A tryptophan presents its broad indole ring at one end of the binding site on this target, a polymerase nucleotidyl transferase domain-containing protein from the Terrabacteria group. Nearby lie a leucine-rich surface and several acidic side chains. The binder is an 82-residue miniprotein that meets the site with two helices and the loop between them. All structures here are computed, and each effect comes from comparing modelled interfaces, not from measurement.

Target sequence: MIEEIRRFMRRVGVVHAIFFGSRQRGDNRPHSDLNLVLLDERFAGQKLGRLLPELQEAWKIDLHLELLPSSPEEFEEMQEWNTLAREAAESGLHIDIQEDTNEECDR

Starting binder: SEEERRRRLSRLLRALFSTLYLYVEAYVHDPGEVSLEDVLEFMEDYLEYIREHGEIGEEEIERIKERVKELVEELIRRLRRQ

The two are predicted to dock like this:
């Protein structure tokens, strides 16, 4: 599962995510959602309704993705009123990857 | 194929409803942080993506828009009772 999340992060160009919820803890029901925060400064000020469907289309697994794209600053603010954001911040697994450098495609 | 189109649409709609739940929850409990206008803007922008990229006819998208609005109203009522 972590490797699939990393592949998704590379497809969308995000280097920091938080995997959280029952599937991250391992006490999930078989069809429960995968909960993921994507953190990137480039999400600041973007209209979520235009951003979210494009990100969702990059998810290739036959499993429902609960996706929360946010800037780091907006994510900190969100924790004060959003219980999912607070859960992610308090108990989530942070996933970091290297930025995509186009190593496969440069030549 | 029509089956692949419907599966893709289903995935997009499930993601829409999941995030709508969060927006409506925030609006009901913290309207100073998330306004009803924020909820409606998210909904309309997402539905516009589906109209433009969902390989969907005008009659079907209009039915979906109406259904989504009904669900938002129902979510507001449900969450206010909590």
């Amino acid at each position: 599962m972590i490797e699939e999340i990393r592949r998704f992060m590379r497809r969308v160009g995000v280097v920091h995510a938080i995997f959280f919820g029952s599937r991250q803890r391992g006490d999930n029901r078989p069809h429960s959602d995968l909960n993921l925060v994507l953190l990137d400064e480039r999400f600041a000020g973007q209209k979520l309704g235009r951003l979210l469907p494009e990100l969702q289309e990059a998810w290739k697994i036959d499993l429902h993705l609960e996706l929360l794209p946010s800037s780091p600053e907006e994510f900190e603010e969100m924790q004060e009123w959003n219980t999912l954001a607070r859960e992610a911040a308090e108990s989530g697994l942070h996933i970091d990857i290297q930025e995509d450098t186009n190593e496969e495609c440069d030549r | 194929s029509e089956e692949e189109r419907r599966r893709r649409l289903s995935r997009l709609l499930r993601a829409l409803f999941s995030t709508l739940y969060l927006y409506v929850e925030a609006y009901v409990h913290d309207p100073g942080e998330v306004s009803l206008e924020d909820v409606l803007e998210f909904m309309e922008d997402y539905l516009e993506y589906i109209r433009e990229h969902g390989e969907i006819g005008e009659e079907e998208i209009e039915r979906i828009k109406e259904r989504v609005k009904e669900l938002v109203e129902e979510l507001i009522r449900r969450l206010r009772r909590q």

Each candidate carries two mutations in the binder and is compared with the reference, the best design so far. The starting binder is the first reference.

Mutating Arg8 to Val and Thr19 to Phe, both in the first helix, yields a binder predicted to grip the target less firmly than the reference. Valine still touches the target's Glu57 but cannot keep arginine's salt bridge. Phenylalanine extends threonine's contact with target Leu52 to Leu48 and Leu68, and binder Arg11 gains a hydrogen bond to the target backbone. These additions apparently fail to repay the lost charge pair.

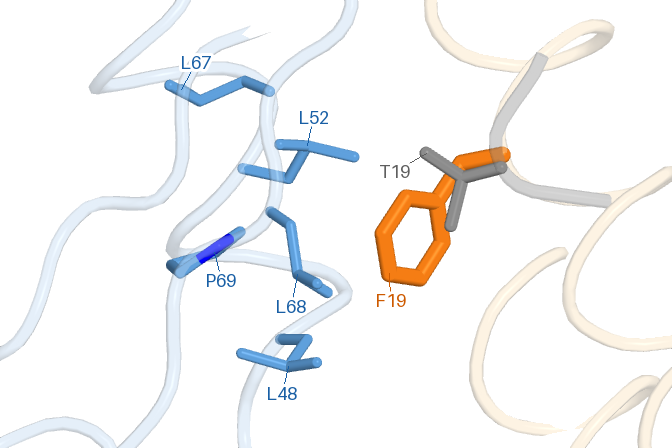
Thr19 to Phe beside target Leu48, Leu52 and Leu68, with the old side chain gray, the new one orange and target residues blue. Each close-up shows one of several predicted models, with close polar atoms joined by dashes; the text goes by what most predictions agree on, which may be fewer bonds.

The predicted consequence of Ala15 to Ser with Tyr46 to Phe is preserved binding. Serine, in the first helix, rests against the target's Gln56 as alanine does. In the second helix, phenylalanine keeps tyrosine's contacts with target Leu52 and Pro53, suggesting that the ring matters more than its hydroxyl. The reference stays.

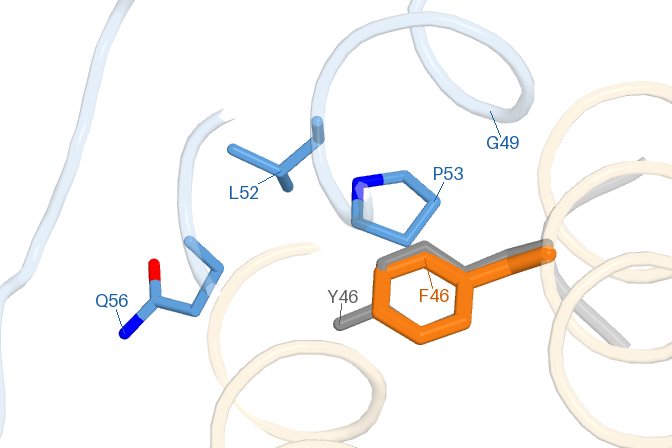
Tyr46 to Phe with target Gly49, Leu52, Pro53 and Gln56.

For Arg14 to Phe with Asp30 to Asn, the computed effect on binding is neutral. In the first helix, phenylalanine keeps arginine's contact with the target's His64 and also reaches its Asp33. In the loop, asparagine only grazes target Trp81, where aspartate lies against it. The changes may offset each other, or both may matter little.

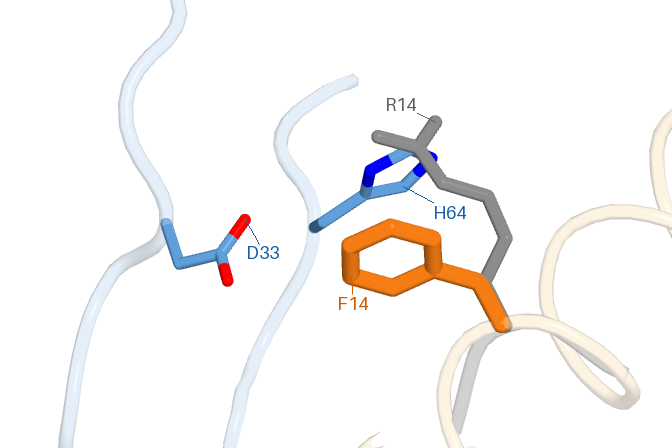
Arg14 to Phe near target Asp33 and His64.

With Glu41 to Asp and Tyr46 to Trp, predicted binding decreases. Shortening the acid in the second helix removes its salt bridge to the target's Lys47. Tryptophan retains target Leu52 and Pro53, and its backbone forms a hydrogen bond with that of target Gly49. Either the lost bridge or the bulkier ring could be responsible.

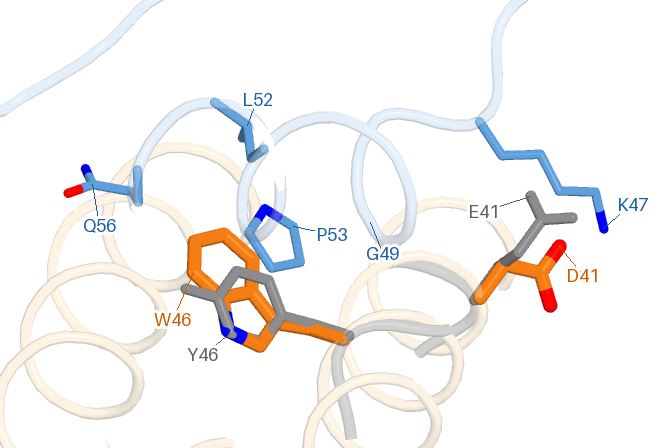
Tyr46 to Trp and Glu41 to Asp with target Lys47, Gly49, Leu52 and Pro53.

The interaction made by the Arg14 to Val, Glu25 to Pro variant is predicted to lose strength against the reference. Valine still meets the target's His64, and the replaced glutamate only brushes target Thr83, so contacts explain little. Proline lacks a backbone amide hydrogen and may disturb the first helix.

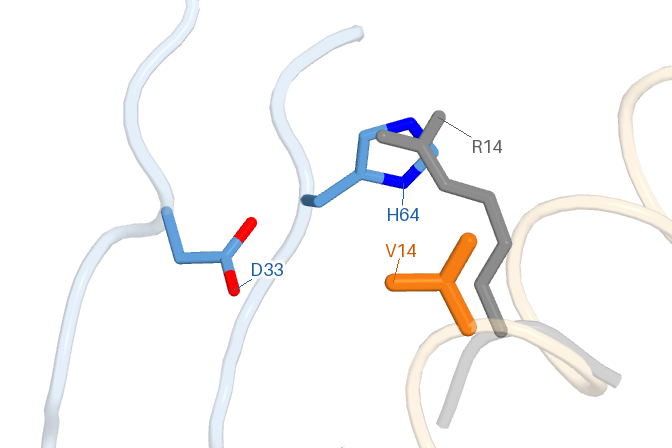
Arg14 to Val near target Asp33 and His64.

Arg14 to Tyr with Tyr46 to Glu gives a binder expected to hold the target far less firmly. No reliable bound arrangement emerges, so new contacts cannot be read. Since another aromatic residue appears tolerated at position 14, suspicion falls on the glutamate, which puts a charge where a ring covers the target's nonpolar Leu52 and Pro53.

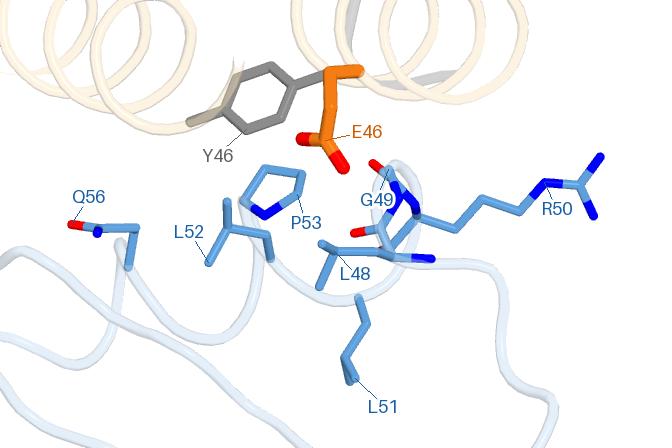
Tyr46 to Glu, laid onto the reference pose, near target Gly49, Leu52 and Pro53.

Arg11 to Lys with Asp30 to His results in stronger predicted binding. Arginine at this first-helix position has no consistent partner, whereas lysine donates hydrogen bonds to the backbone of the target's Gln56 and Trp59. Histidine keeps the loop against target Trp81, and its ring may suit the indole better than a carboxylate does. Either could supply the gain, and both carry forward in the new reference.

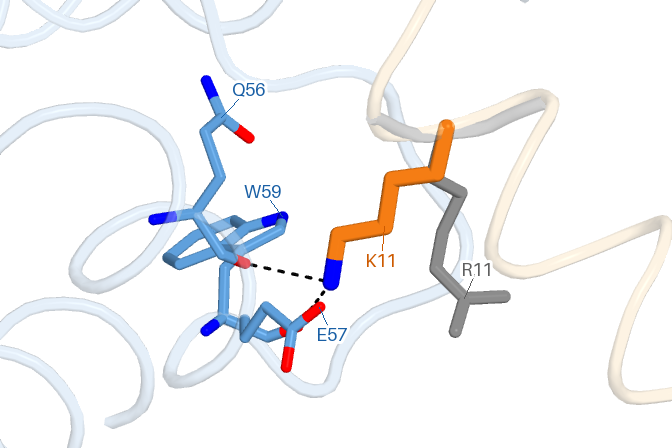
Arg11 to Lys with target Gln56, Glu57 and Trp59.

The modelled effect of Lys11 to Gln with Leu22 to Met is negligible. Glutamine gives up lysine's backbone hydrogen bonds and merely skims the target from Ile61 to His64, while binder Ser18 loses its hydrogen bond to target Glu66. Methionine, in the first helix, adds target Leu68 and Asn82 to leucine's contact with Leu84, which may compensate. The reference stays.

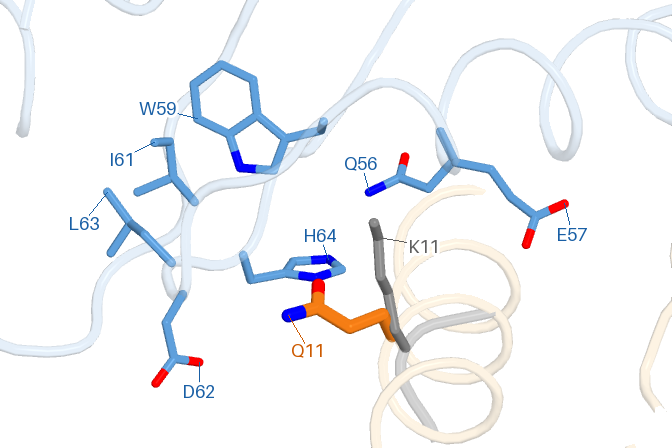
Lys11 to Gln with target Gln56, Trp59 and Ile61 through His64.

Predicted binding falls sharply with Ser18 to Asp and Tyr46 to Val. Serine in the first helix forms a hydrogen bond with the target's Glu66. Aspartate bonds to target His64 instead, but brings its negative charge close to Asp33 and Glu66. Valine keeps target Gly49 and Pro53 but not Leu52, and binder Leu12 and Thr19 lose contact with target Glu57 and Leu52, respectively. Repulsion and thinner packing probably both contribute.

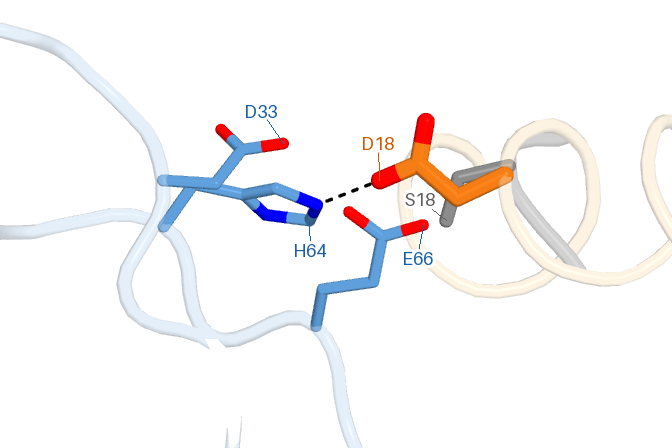
Ser18 to Asp among target Asp33, His64 and Glu66.

The Arg14 to Asn, Phe42 to Asn variant is predicted to form a much weaker interaction, with no dependable placement on the target. In the current reference, Arg14 pairs with the target's Asp33, and Phe42 in the second helix covers target Leu48, Gly49 and Leu52. A small polar amide is a poor substitute for that hydrophobic ring, although the loss of arginine may share the blame.

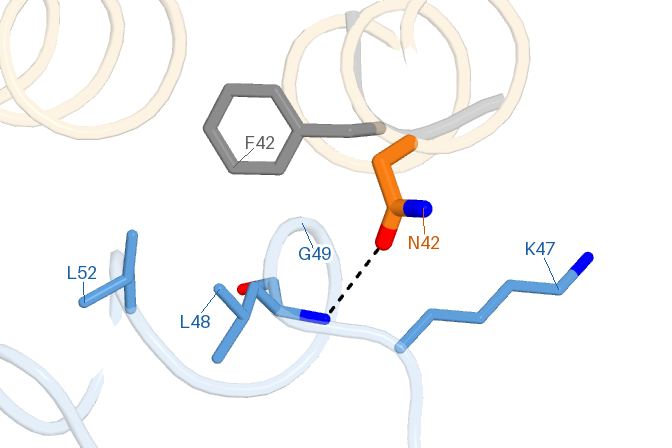
Phe42 to Asn with target Lys47, Leu48, Gly49 and Leu52.

His30 to Ile with Asp45 to Glu produces a binder with a looser modelled grip. Isoleucine still touches the target's Trp81. Glutamate, in the second helix, keeps aspartate's contacts with target Gly49 and Arg50 and adds a salt bridge to Lys47. The contacts do not explain the decline, though histidine may fit the indole better.

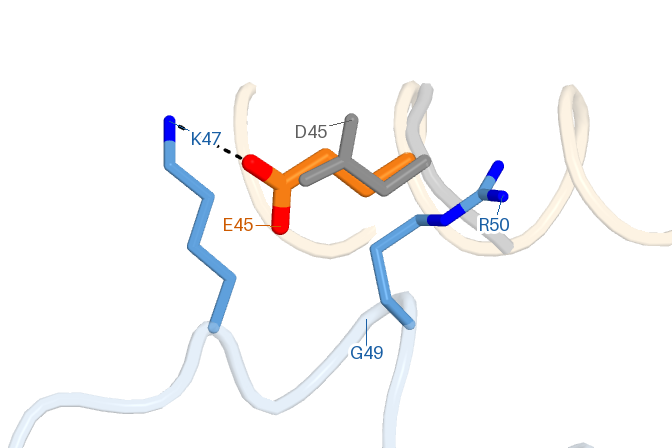
Asp45 to Glu with target Lys47, Gly49 and Arg50.

The expected consequence of Glu33 to Lys with Tyr46 to Val is weakened binding. Lysine keeps the loop's contact with the target's Trp81 and gains a salt bridge to its Glu77. Valine again fails to reach target Leu52, a loss that plausibly outweighs the new charge pair.

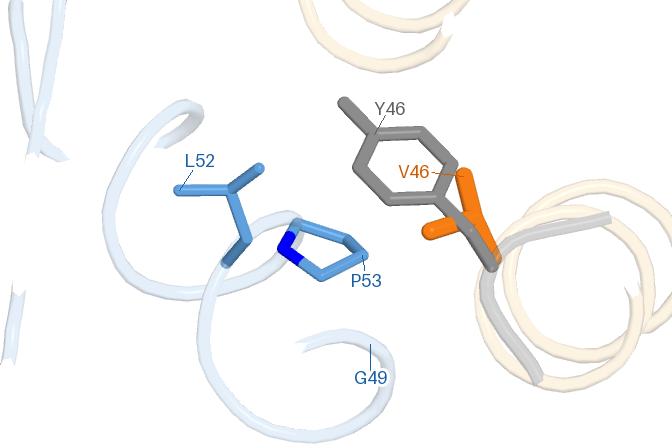
Tyr46 to Val with target Gly49, Leu52 and Pro53.

For Leu22 to Gln with Glu33 to Lys, the computed effect on binding is favorable. Glutamine retains leucine's contact with the target's Leu84, and its amide adds hydrogen bonds to target Glu66 and Asn82. Lysine stays against target Trp81, this time pairing with Glu80. Both mutations appear to answer polar groups beside a nonpolar contact, and neither is tested alone. This candidate becomes the reference.

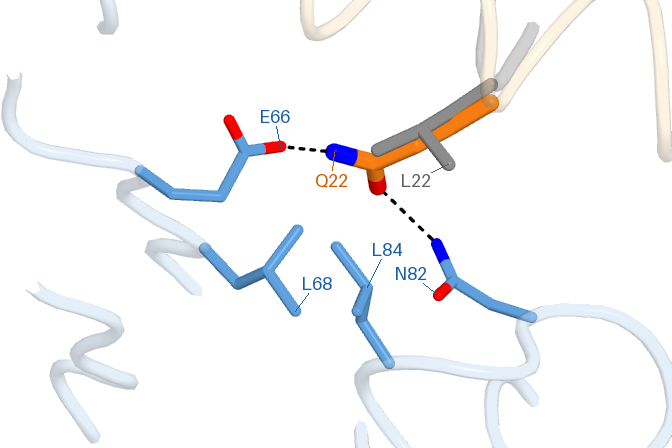
Leu22 to Gln among target Glu66, Leu68, Asn82 and Leu84.

With Ala26 to Gly and Tyr46 to Val, modelled affinity declines. Without alanine's methyl group, position 26 of the first helix hardly meets the target's Trp81, although binder Tyr23 now touches that ring. Valine again gives up target Leu52. Both mutations remove nonpolar surface, and glycine may also loosen the helix.

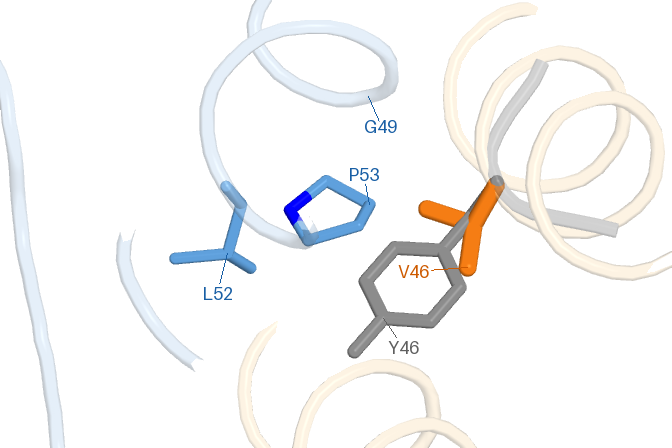
Tyr46 to Val against target Gly49, Leu52 and Pro53.

The interaction of the Arg8 to Phe, Tyr46 to Trp variant loses much of its predicted strength. Phenylalanine touches the target's Glu57 but cannot form the salt bridge. Tryptophan keeps target Leu52 and Pro53, reaches Gln56 and again makes a backbone hydrogen bond with Gly49. Meanwhile binder Thr19 leaves target Leu52 and binder Gln22 loses both hydrogen bonds, suggesting that added bulk shifts the first helix.

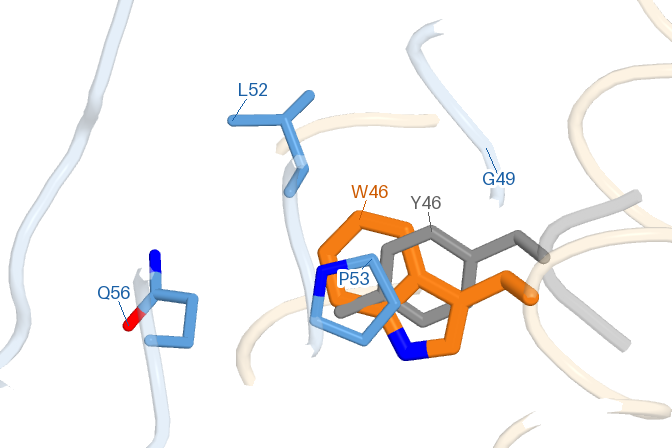
Tyr46 to Trp with target Gly49, Leu52, Pro53 and Gln56.

Ser18 to Asp and Tyr46 to Val, now made in the newer reference, yield a binder predicted to grip less firmly. Aspartate again bonds to the target's His64 while crowding its acidic Asp33 and Glu66, and valine misses target Leu52. Binder Leu12 and Thr19 lose the same contacts as before, and binder Gln22 loses its bond to Glu66. The penalty is smaller this time, for reasons the contacts do not reveal.

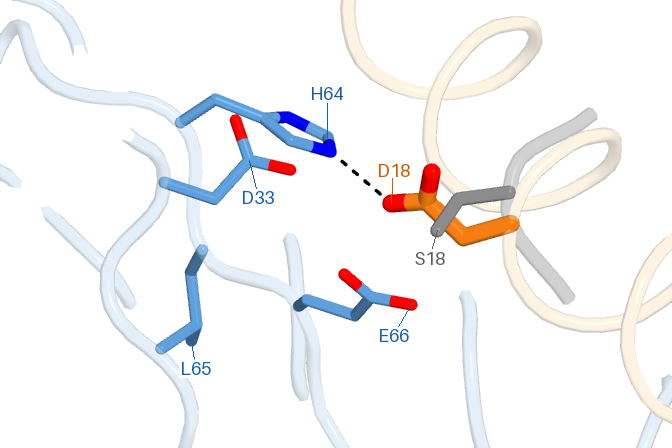
Ser18 to Asp beside target Asp33, His64 and Glu66.

Leu12 to Val with Tyr46 to Arg leads to greatly weakened predicted binding, and no trustworthy complex emerges. In the reference, Leu12 of the first helix lies against the target's Pro53 and Glu57, and Tyr46 also covers that proline. Shortening one and charging the other probably undermines this shared patch.

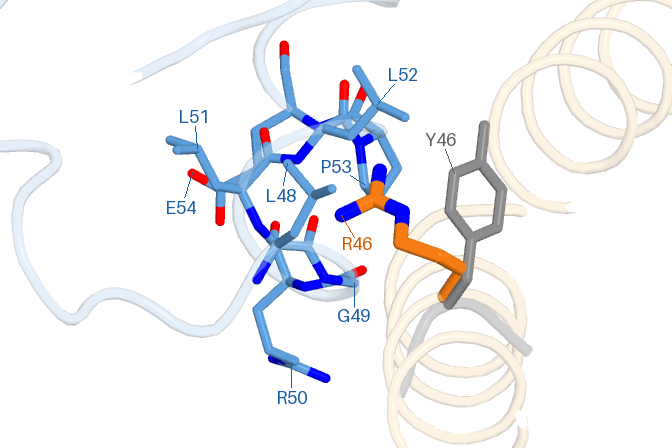
Tyr46 to Arg, laid onto the reference pose, near target Gly49, Leu52 and Pro53.

The modelled effect of Leu13 to Val with Tyr46 to Val is strongly unfavorable. Neither side chain at position 13 makes lasting contact with the target, so any influence is likely indirect, perhaps through valine's poor fit in helices. Binder Val46 and Thr19 both lose the target's Leu52, and a new hydrogen bond from binder Arg14 to target His64 apparently cannot compensate.

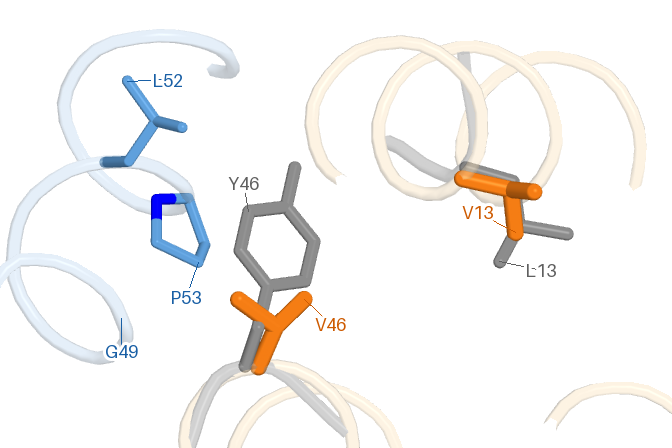
Tyr46 to Val and Leu13 to Val, with target Gly49, Leu52 and Pro53.

The best design overall carries Arg11 to Lys, Leu22 to Gln, Asp30 to His and Glu33 to Lys. Its interface is modelled with confidence, and it is predicted to bind far better than the starting binder.

Final binder: SEEERRRRLSKLLRALFSTLYQYVEAYVHHPGKVSLEDVLEFMEDYLEYIREHGEIGEEEIERIKERVKELVEELIRRLRRQ

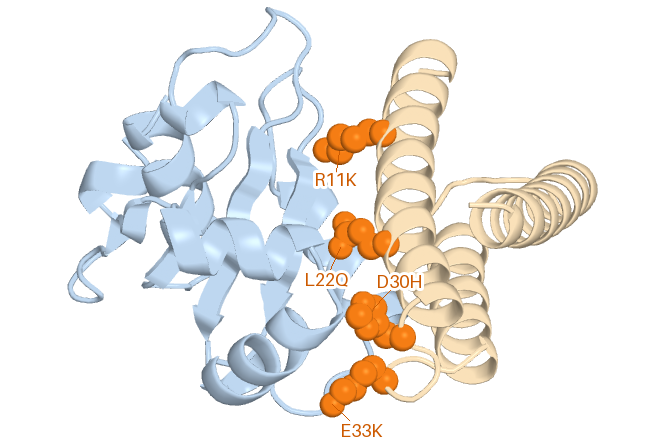
The final complex, with the target pale blue, the binder pale orange and side chains that differ from the start shown as orange spheres.

Because mutations come in pairs, preferences at single positions remain inferences. The predictions favor a nonpolar center, with binder Phe42, Tyr46, Thr19 and Leu12 covering the target's Leu48, Gly49, Leu52 and Pro53. Position 46 appears to need a six-membered aromatic ring, either tyrosine or phenylalanine, since every candidate with valine, tryptophan or a charge there fares worse. Against the target's Trp81, the favored binder places Ala26, His30 and Lys33.

Around these contacts, the predictions favor complementary charges and hydrogen bonds. Binder Arg8 pairs with target Glu57, binder Lys33 with target Glu80, and binder Glu41 with target Lys47. Binder Lys11 reaches the target backbone, while the neutral Ser18 and Gln22 both bond to target Glu66. They argue against an acid at position 18, a small polar residue at 42, proline or glycine in the first helix, and trading an established salt bridge for extra nonpolar contact.